Biochemist: The target is a flavodoxin-like domain-containing protein from Bacillota, and the binder is a nanobody.

Target: MKGLIVYSSLSGNTRKVAEAIAEVAEDGELISVKEFQPSMRVNFDLFYVGYWVDKGDCDAASLHMLEQLKDCKIILFGTLGAAECTDYYDRVKASVEAHAAHCHILGHFLCQGAVSEAVIERYRRMAAEHPEDEHRRQQLANYENGKSHPDEQDLANARAFVKAIG

Starting binder: QVQLQESGGGLVQPGGSLRLSCAASGSISSAYEVGWYRQAPGKQRELVAAISNDPPISYADSVKGRFTISRDNAKNTVYLQMNSLKPEDTAVYYCTAWYESLNRDYWGQGTQVTVSS

Computed backbone of the complex, before any changes:
Amino acid sequence: MKGLIVYSSLSGNTRKVAEAIAEVAEDGELISVKEFQPSMRVNFDLFYVGYWVDKGDCDAASLHMLEQLKDCKIILFGTLGAAECTDYYDRVKASVEAHAAHCHILGHFLCQGAVSEAVIERYRRMAAEHPEDEHRRQQLANYENGKSHPDEQDLANARAFVKAIG
Amino acid sequence: QVQLQESGGGLVQPGGSLRLSCAASGSISSAYEVGWYRQAPGKQRELVAAISNDPPISYADSVKGRFTISRDNAKNTVYLQMNSLKPEDTAVYYCTAWYESLNRDYWGQGTQVTVSS
Repeated sequence: MKGLIVYSSLSGNTRKVAEAIAEVAEDGELISVKEFQPSMRVNFDLFYVGYWVDKGDCDAASLHMLEQLKDCKIILFGTLGAAECTDYYDRVKASVEAHAAHCHILGHFLCQGAVSEAVIERYRRMAAEHPEDEHRRQQLANYENGKSHPDEQDLANARAFVKAIG
Repeated sequence: QVQLQESGGGLVQPGGSLRLSCAASGSISSAYEVGWYRQAPGKQRELVAAISNDPPISYADSVKGRFTISRDNAKNTVYLQMNSLKPEDTAVYYCTAWYESLNRDYWGQGTQVTVSS
């Protein structure tokens, strides 16, 4: 099956996952969403569409890409700043899959990615100013723990996910 | 330059409700975090509620269960629904937005909420 891996990435998190997928996607070609042309559809049997999460949903460039893939077989993957939370991750997946209802979705992978240093520094400042605010401290801890993500285990999980589809 | 404008403040009796609105001149959907702070006379400004890019929504302990923050990106507006108001909720309420790309906080001019018999 000839695949095209197309990713949208703000800070490089989704690109890392896309590169890991490309290592195991047989005959896969890897491009940024900015390089995608609708005429490319005729050359591929499968599309891996990579997004970053923007307020609970896929980013705008990925949304536009999905609109161009009517009746295509697709695999979705994405990255988000939030630590693993089954409820939120499921809501994000559902939101993104709703935009791809016109596609044949074969699978959907999510993992944590690092937030920017600006976000972390802001949360450090807020936690210092409001030391009793457990929400601010918990969110800061989640972002600090997330600085290494996507990590090698996340990338291994992405590769295993693709292989399991088969 | 982003400008924020609060509305919906006023005088209300204890136990009453108010809904504050905050309109932005820039895209509110582009803000990483939006929120409400308040400042009572003689007190420091305090966080009331905030929505960031990632869950959960933050609330001060004193308002949990009574106040609800929401964001309507289509209307470019942030809301604060305040129920079961108490005299200690009396303050000037400020809308805020933080934009990651600018690494900058923006503040509204504030709207007065007075809870009194």

Where is the site?

Structural biologist: It spans the target's loops around K55 and G81 and helices bearing Y88, R122, R136 and Y143. Numbering is sequential along each chain, without an antibody scheme. All structures and binding effects here are a prediction model's presumably sensible guesses, not measurements.

Biochemist: What happens with binder edits S to L at position 30, E to R at position 33 and D to S at position 54?

Structural biologist: They are predicted to destabilize the complex greatly, and the pose changes. In CDR1, L30 reaches target G56 and D57. Binder E33 forms salt bridges with target R122 and R136, whereas R33 pairs with target D133 but probably repels R136. In CDR2, S54 loses the aspartate's contacts with target G81, A82 and Y143.

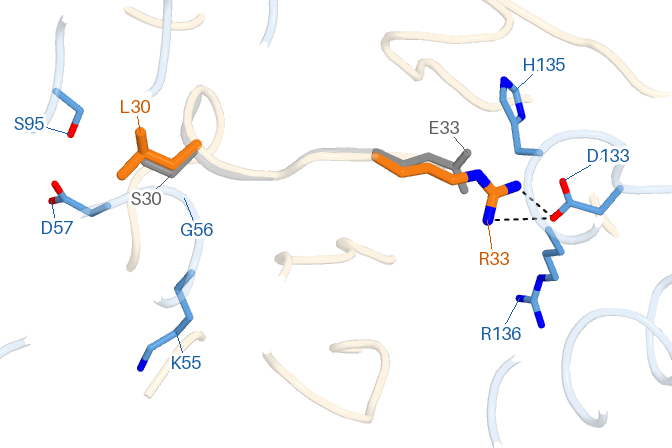
E to R at position 33 and S to L at position 30 near target D57 and R136, old binder overlaid on the new pose, with old side chains gray, new orange and target blue. Only one of the repeated predictions is pictured each time, with dashes for its possible hydrogen bonds; the text follows the consensus of the predictions, so the two can differ.

Biochemist: And E to D at position 100?

Structural biologist: It comes out ahead in the prediction and becomes the best design so far. The shorter CDR3 side chain gives up a hydrogen bond to target S116 and packing against V119. The benefit may be indirect, since binder N53 and D54 gain hydrogen bonds to target Y143 and G81, respectively.

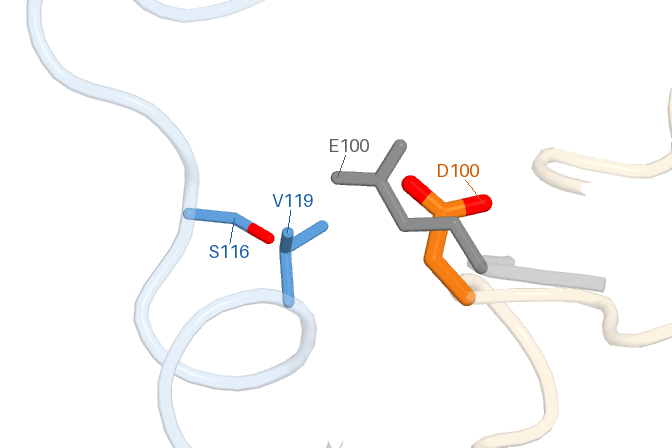
E to D at position 100, with target S116 and V119.

Biochemist: What about P to Y at position 55?

Structural biologist: The prediction is essentially unchanged, so proline stays. This CDR2 proline rests against target H135; tyrosine instead meets A82, Q139 and N142. Binder D54 loses packing, which may cancel the gain.

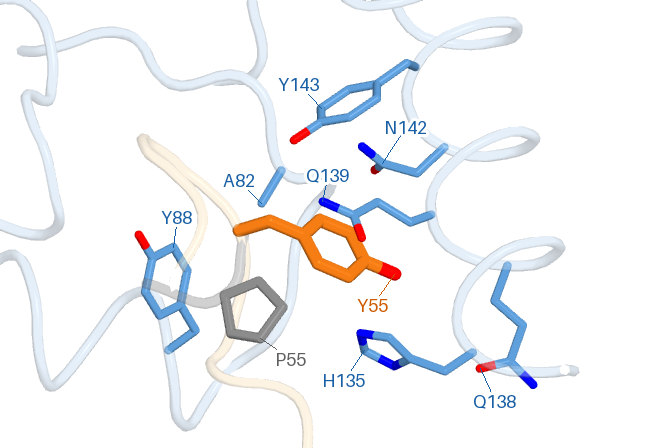
P to Y at position 55, with target A82, H135 and Q139.

Biochemist: Y to E at position 32, E to P at position 33 and P to E at position 55?

Structural biologist: That is computed to be highly unfavorable, with no reliable placement of the binder. Removing binder Y32's packing against target V119 and binder E33's salt bridges is a plausible cause.

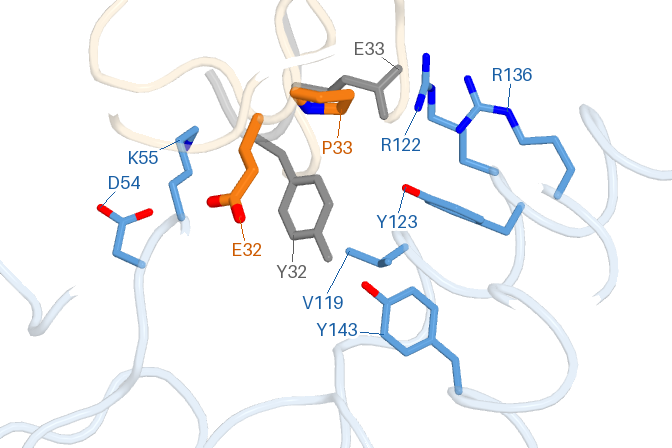
Y to E at position 32 and E to P at position 33, overlaid on the earlier pose near target V119 and R122.

Biochemist: S to T at position 52, P to Y at position 55 and R to K at position 104?

Structural biologist: This variant is predicted to stabilize the complex, and all three edits carry forward. Binder T52 gains a hydrogen bond to target Q139, while binder Y55 lies against target A82, Q139, N142 and Y143. K104 in CDR3 makes no lasting contact. Tyrosine alone is neutral, so the edits may cooperate.

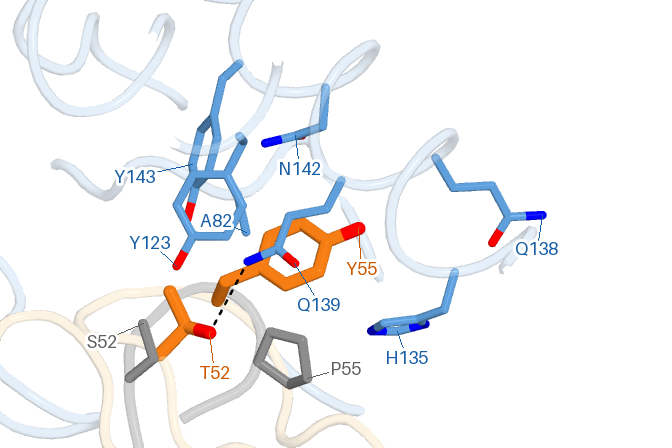
P to Y at position 55 and S to T at position 52, with target Q139 and Y143.

Biochemist: How about Y to F at position 32, D to R at position 54 and Y to L at position 55?

Structural biologist: It comes out far behind the best design so far in the prediction. The contacts don't explain why, as binder F32 and L55 both pack broadly. Possibly a long, positive arginine fits poorly beside target L80 and G81.

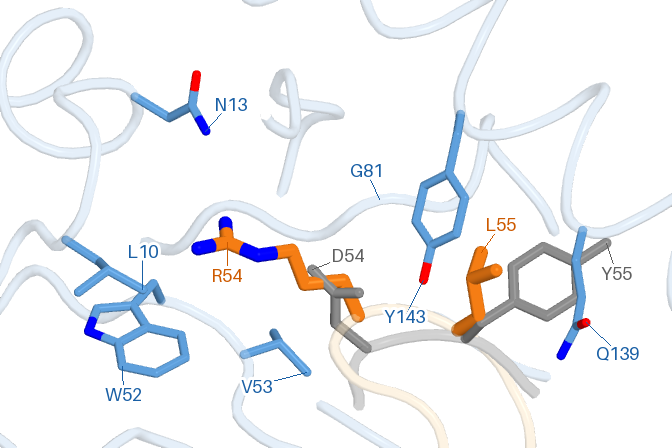
D to R at position 54 and Y to L at position 55, with target V53, G81 and Q139.

Biochemist: And I to P at position 57?

Structural biologist: It is computed to be about neutral and isn't kept. The CDR2 backbone here gains a hydrogen bond to target H135, but binder Y37 loses one to target R136, perhaps an even trade.

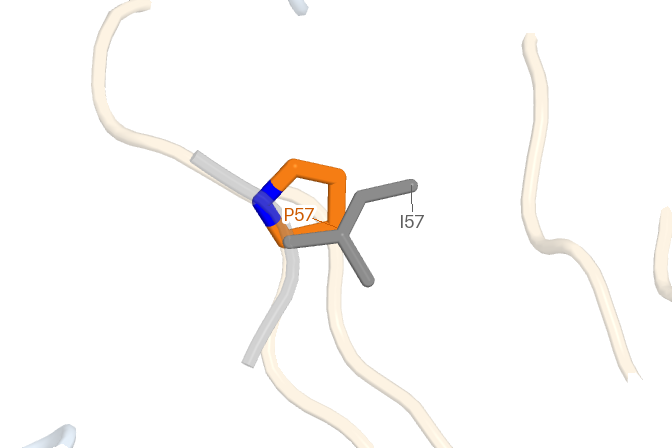
I to P at position 57, with no target residue near enough to draw.

Biochemist: Y to W at position 32, E to D at position 33 and A to R at position 50?

Structural biologist: Together they are predicted to destabilize the complex. Binder W32 adds contact with target V115, but the shorter binder D33 keeps only the salt bridge to target R122. Target R136 loses its partner and faces binder R50, a likely repulsion.

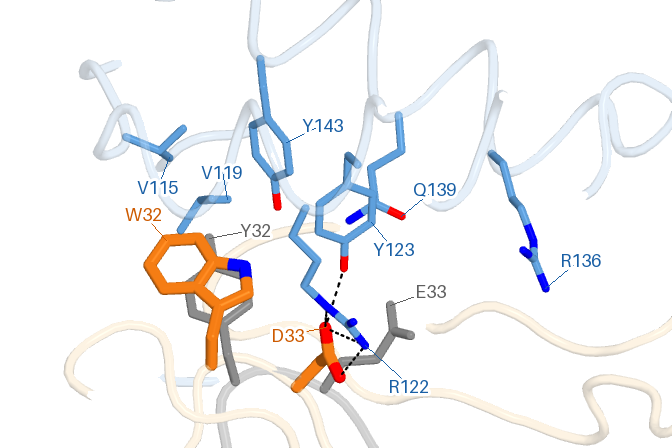
E to D at position 33 and Y to W at position 32, with target V115, R122 and R136.

Biochemist: What of T to S at position 52, Y to G at position 55 and D to E at position 100?

Structural biologist: In the prediction, that falls far behind. Binder E100 regains its hydrogen bond to target S116, but binder S52 loses the one to target Q139. Glycine keeps the backbone bond to target Y88 while shedding the ring's packing, and may loosen CDR2.

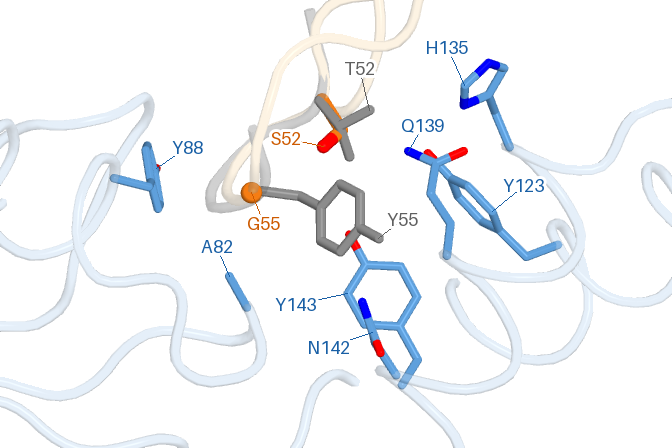
Y to G at position 55 and T to S at position 52, with target Y88 and Q139.

Biochemist: D to P at position 54, Y to R at position 55 and S to E at position 58?

Structural biologist: The combination is computed to be strongly unfavorable. Binder P54, lacking both a carboxylate and a backbone NH, loses hydrogen bonds to target G81 and A82, and binder R55 approaches the positive target R91. These costs apparently outweigh binder E58's new bonds to target H135 and Q139.

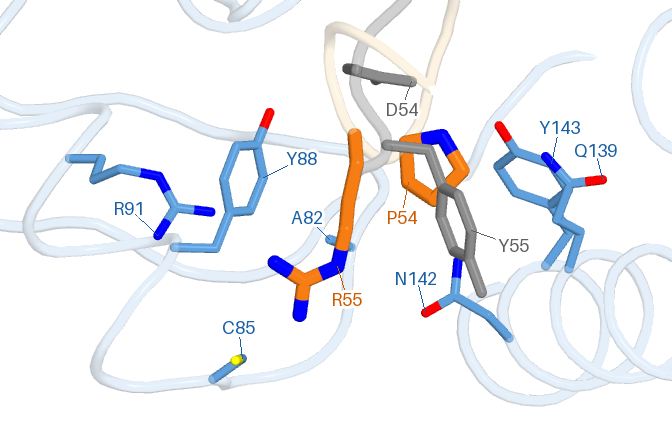
D to P at position 54 and Y to R at position 55, with target A82 and R91.

Biochemist: Y to F at position 55, W to Y at position 98 and D to A at position 100?

Structural biologist: They come out about level in the prediction and aren't adopted. Binder F55 keeps tyrosine's contacts, suggesting the hydroxyl is dispensable. In CDR3, Y98 holds target R122 but releases V119, and binder A100 stays peripheral.

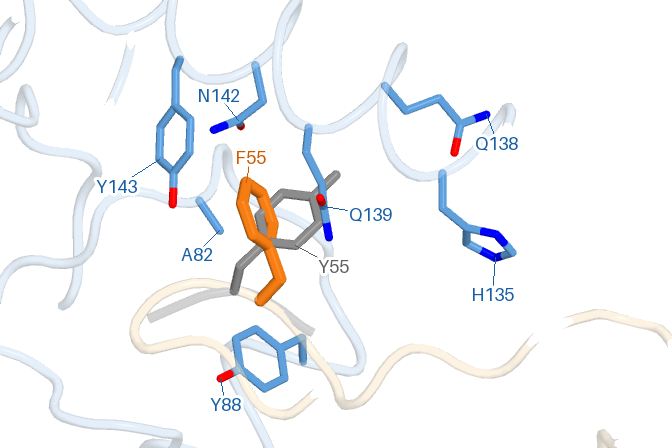
Y to F at position 55, with target A82, N142 and Y143.

Biochemist: And T to P at position 52, with Y to F at position 55 and W to Y at position 98?

Structural biologist: This one is computed to be unfavorable. Binder P52 cannot make threonine's hydrogen bond to target Q139, and binder F55 loses target Y143. Proline is the likely cause, though the previous variant also differs at position 100.

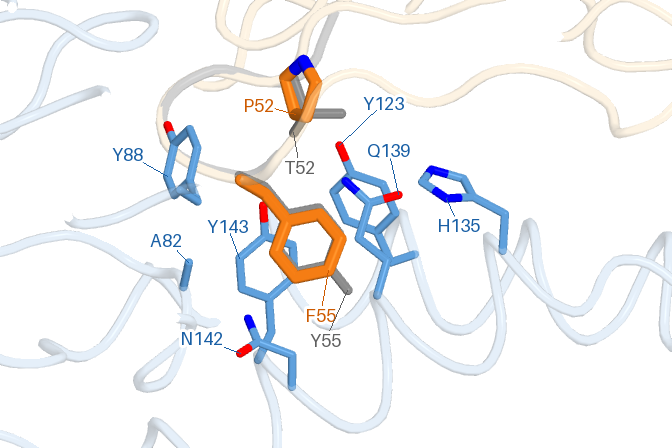
Y to F at position 55 and T to P at position 52, with target Q139 and Y143.

Biochemist: Y to F at position 32, Y to H at position 55 and D to L at position 105?

Structural biologist: A large destabilization is predicted, and the binding geometry is uncertain. Leucine cannot replace the salt bridge from CDR3's D105 to target R122, and histidine may pack less well than tyrosine.

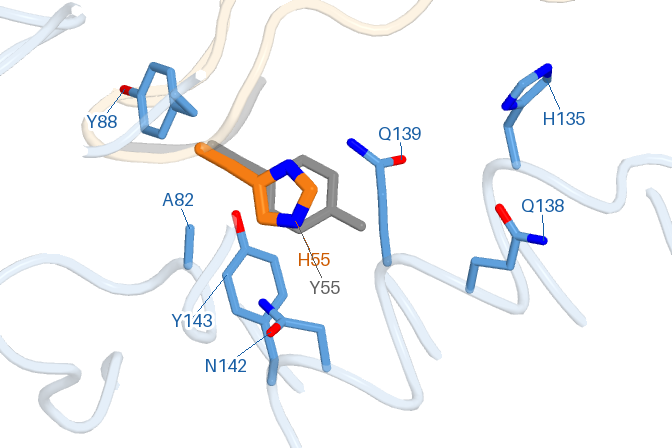
Y to H at position 55, with target A82, Q139 and N142.

Biochemist: A to V at position 50, P to F at position 56 and D to H at position 100?

Structural biologist: That variant comes out far behind in the prediction, without a trustworthy pose. Binder P56 sits against target Y88 and may shape CDR2, but its role isn't isolated.

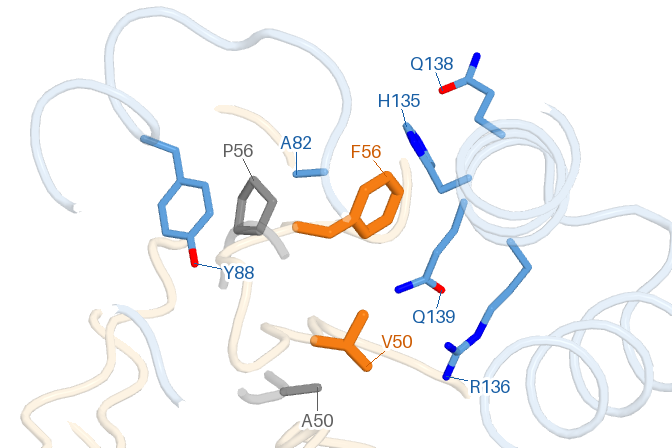
P to F at position 56 and A to V at position 50, with target Y88 and R136.

Biochemist: I to V at position 28, I to P at position 57 and Y to S at position 99?

Structural biologist: These are predicted to stabilize the complex and are kept. The contacts offer no clear reason: none of these positions steadily touches the target beforehand, and P57, neutral alone, only grazes target H135. Binder Y32 gains contacts with target Y123 and Y143, while binder E33 loses its bridge to target R122 and binder T52 its bond to target Q139.

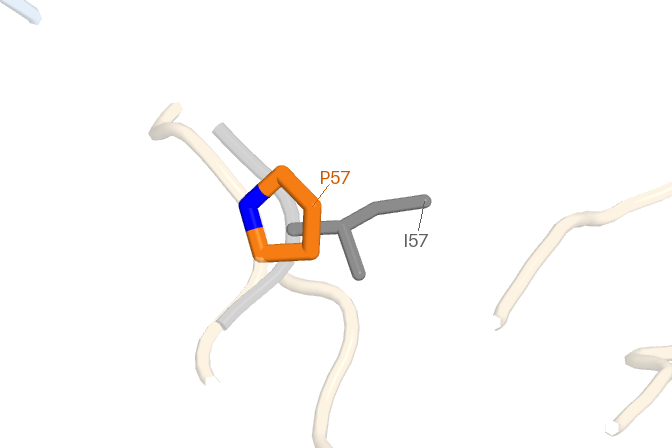
I to P at position 57, with no target residue close enough to show.

Biochemist: Which design is best overall?

Structural biologist: That one, far ahead of the start in the prediction and with a confidently modelled interface. It carries V28, T52, Y55, P57, S99, D100 and K104: QVQLQESGGGLVQPGGSLRLSCAASGSVSSAYEVGWYRQAPGKQRELVAAITNDYPPSYADSVKGRFTISRDNAKNTVYLQMNSLKPEDTAVYYCTAWSDSLNKDYWGQGTQVTVSS

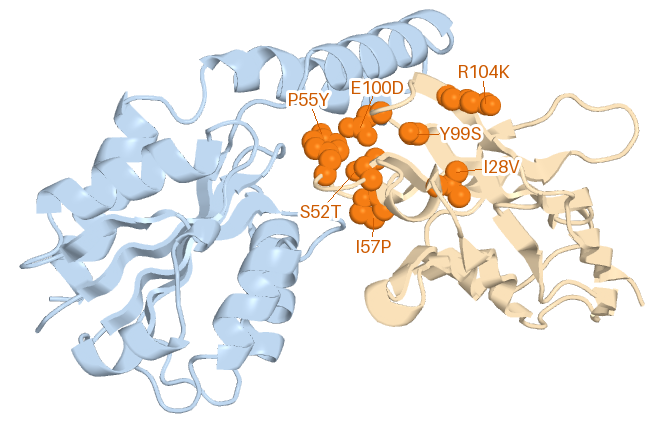
The final complex, target pale blue and binder pale orange, with side chains that differ from the start as orange spheres.

Biochemist: So what does this target want from a binder?

Structural biologist: The predictions favor an interface centred on CDR2: binder N53 and D54 hydrogen-bonding to the target's loop backbones, an aromatic ring at 55 accompanied by T52, and P56 against target Y88. Aromatic binder residues at 32 and 98 cover target V119, while acidic binder E33 and D105 pair with target R136 and R122. At binder position 100, aspartate is preferred to glutamate.

They disfavor removing the salt-bridging acids, placing positive charges near target R91 or R136, and putting proline at binder positions 52 or 54 or glycine at 55. Those cautions are inferences from combined edits.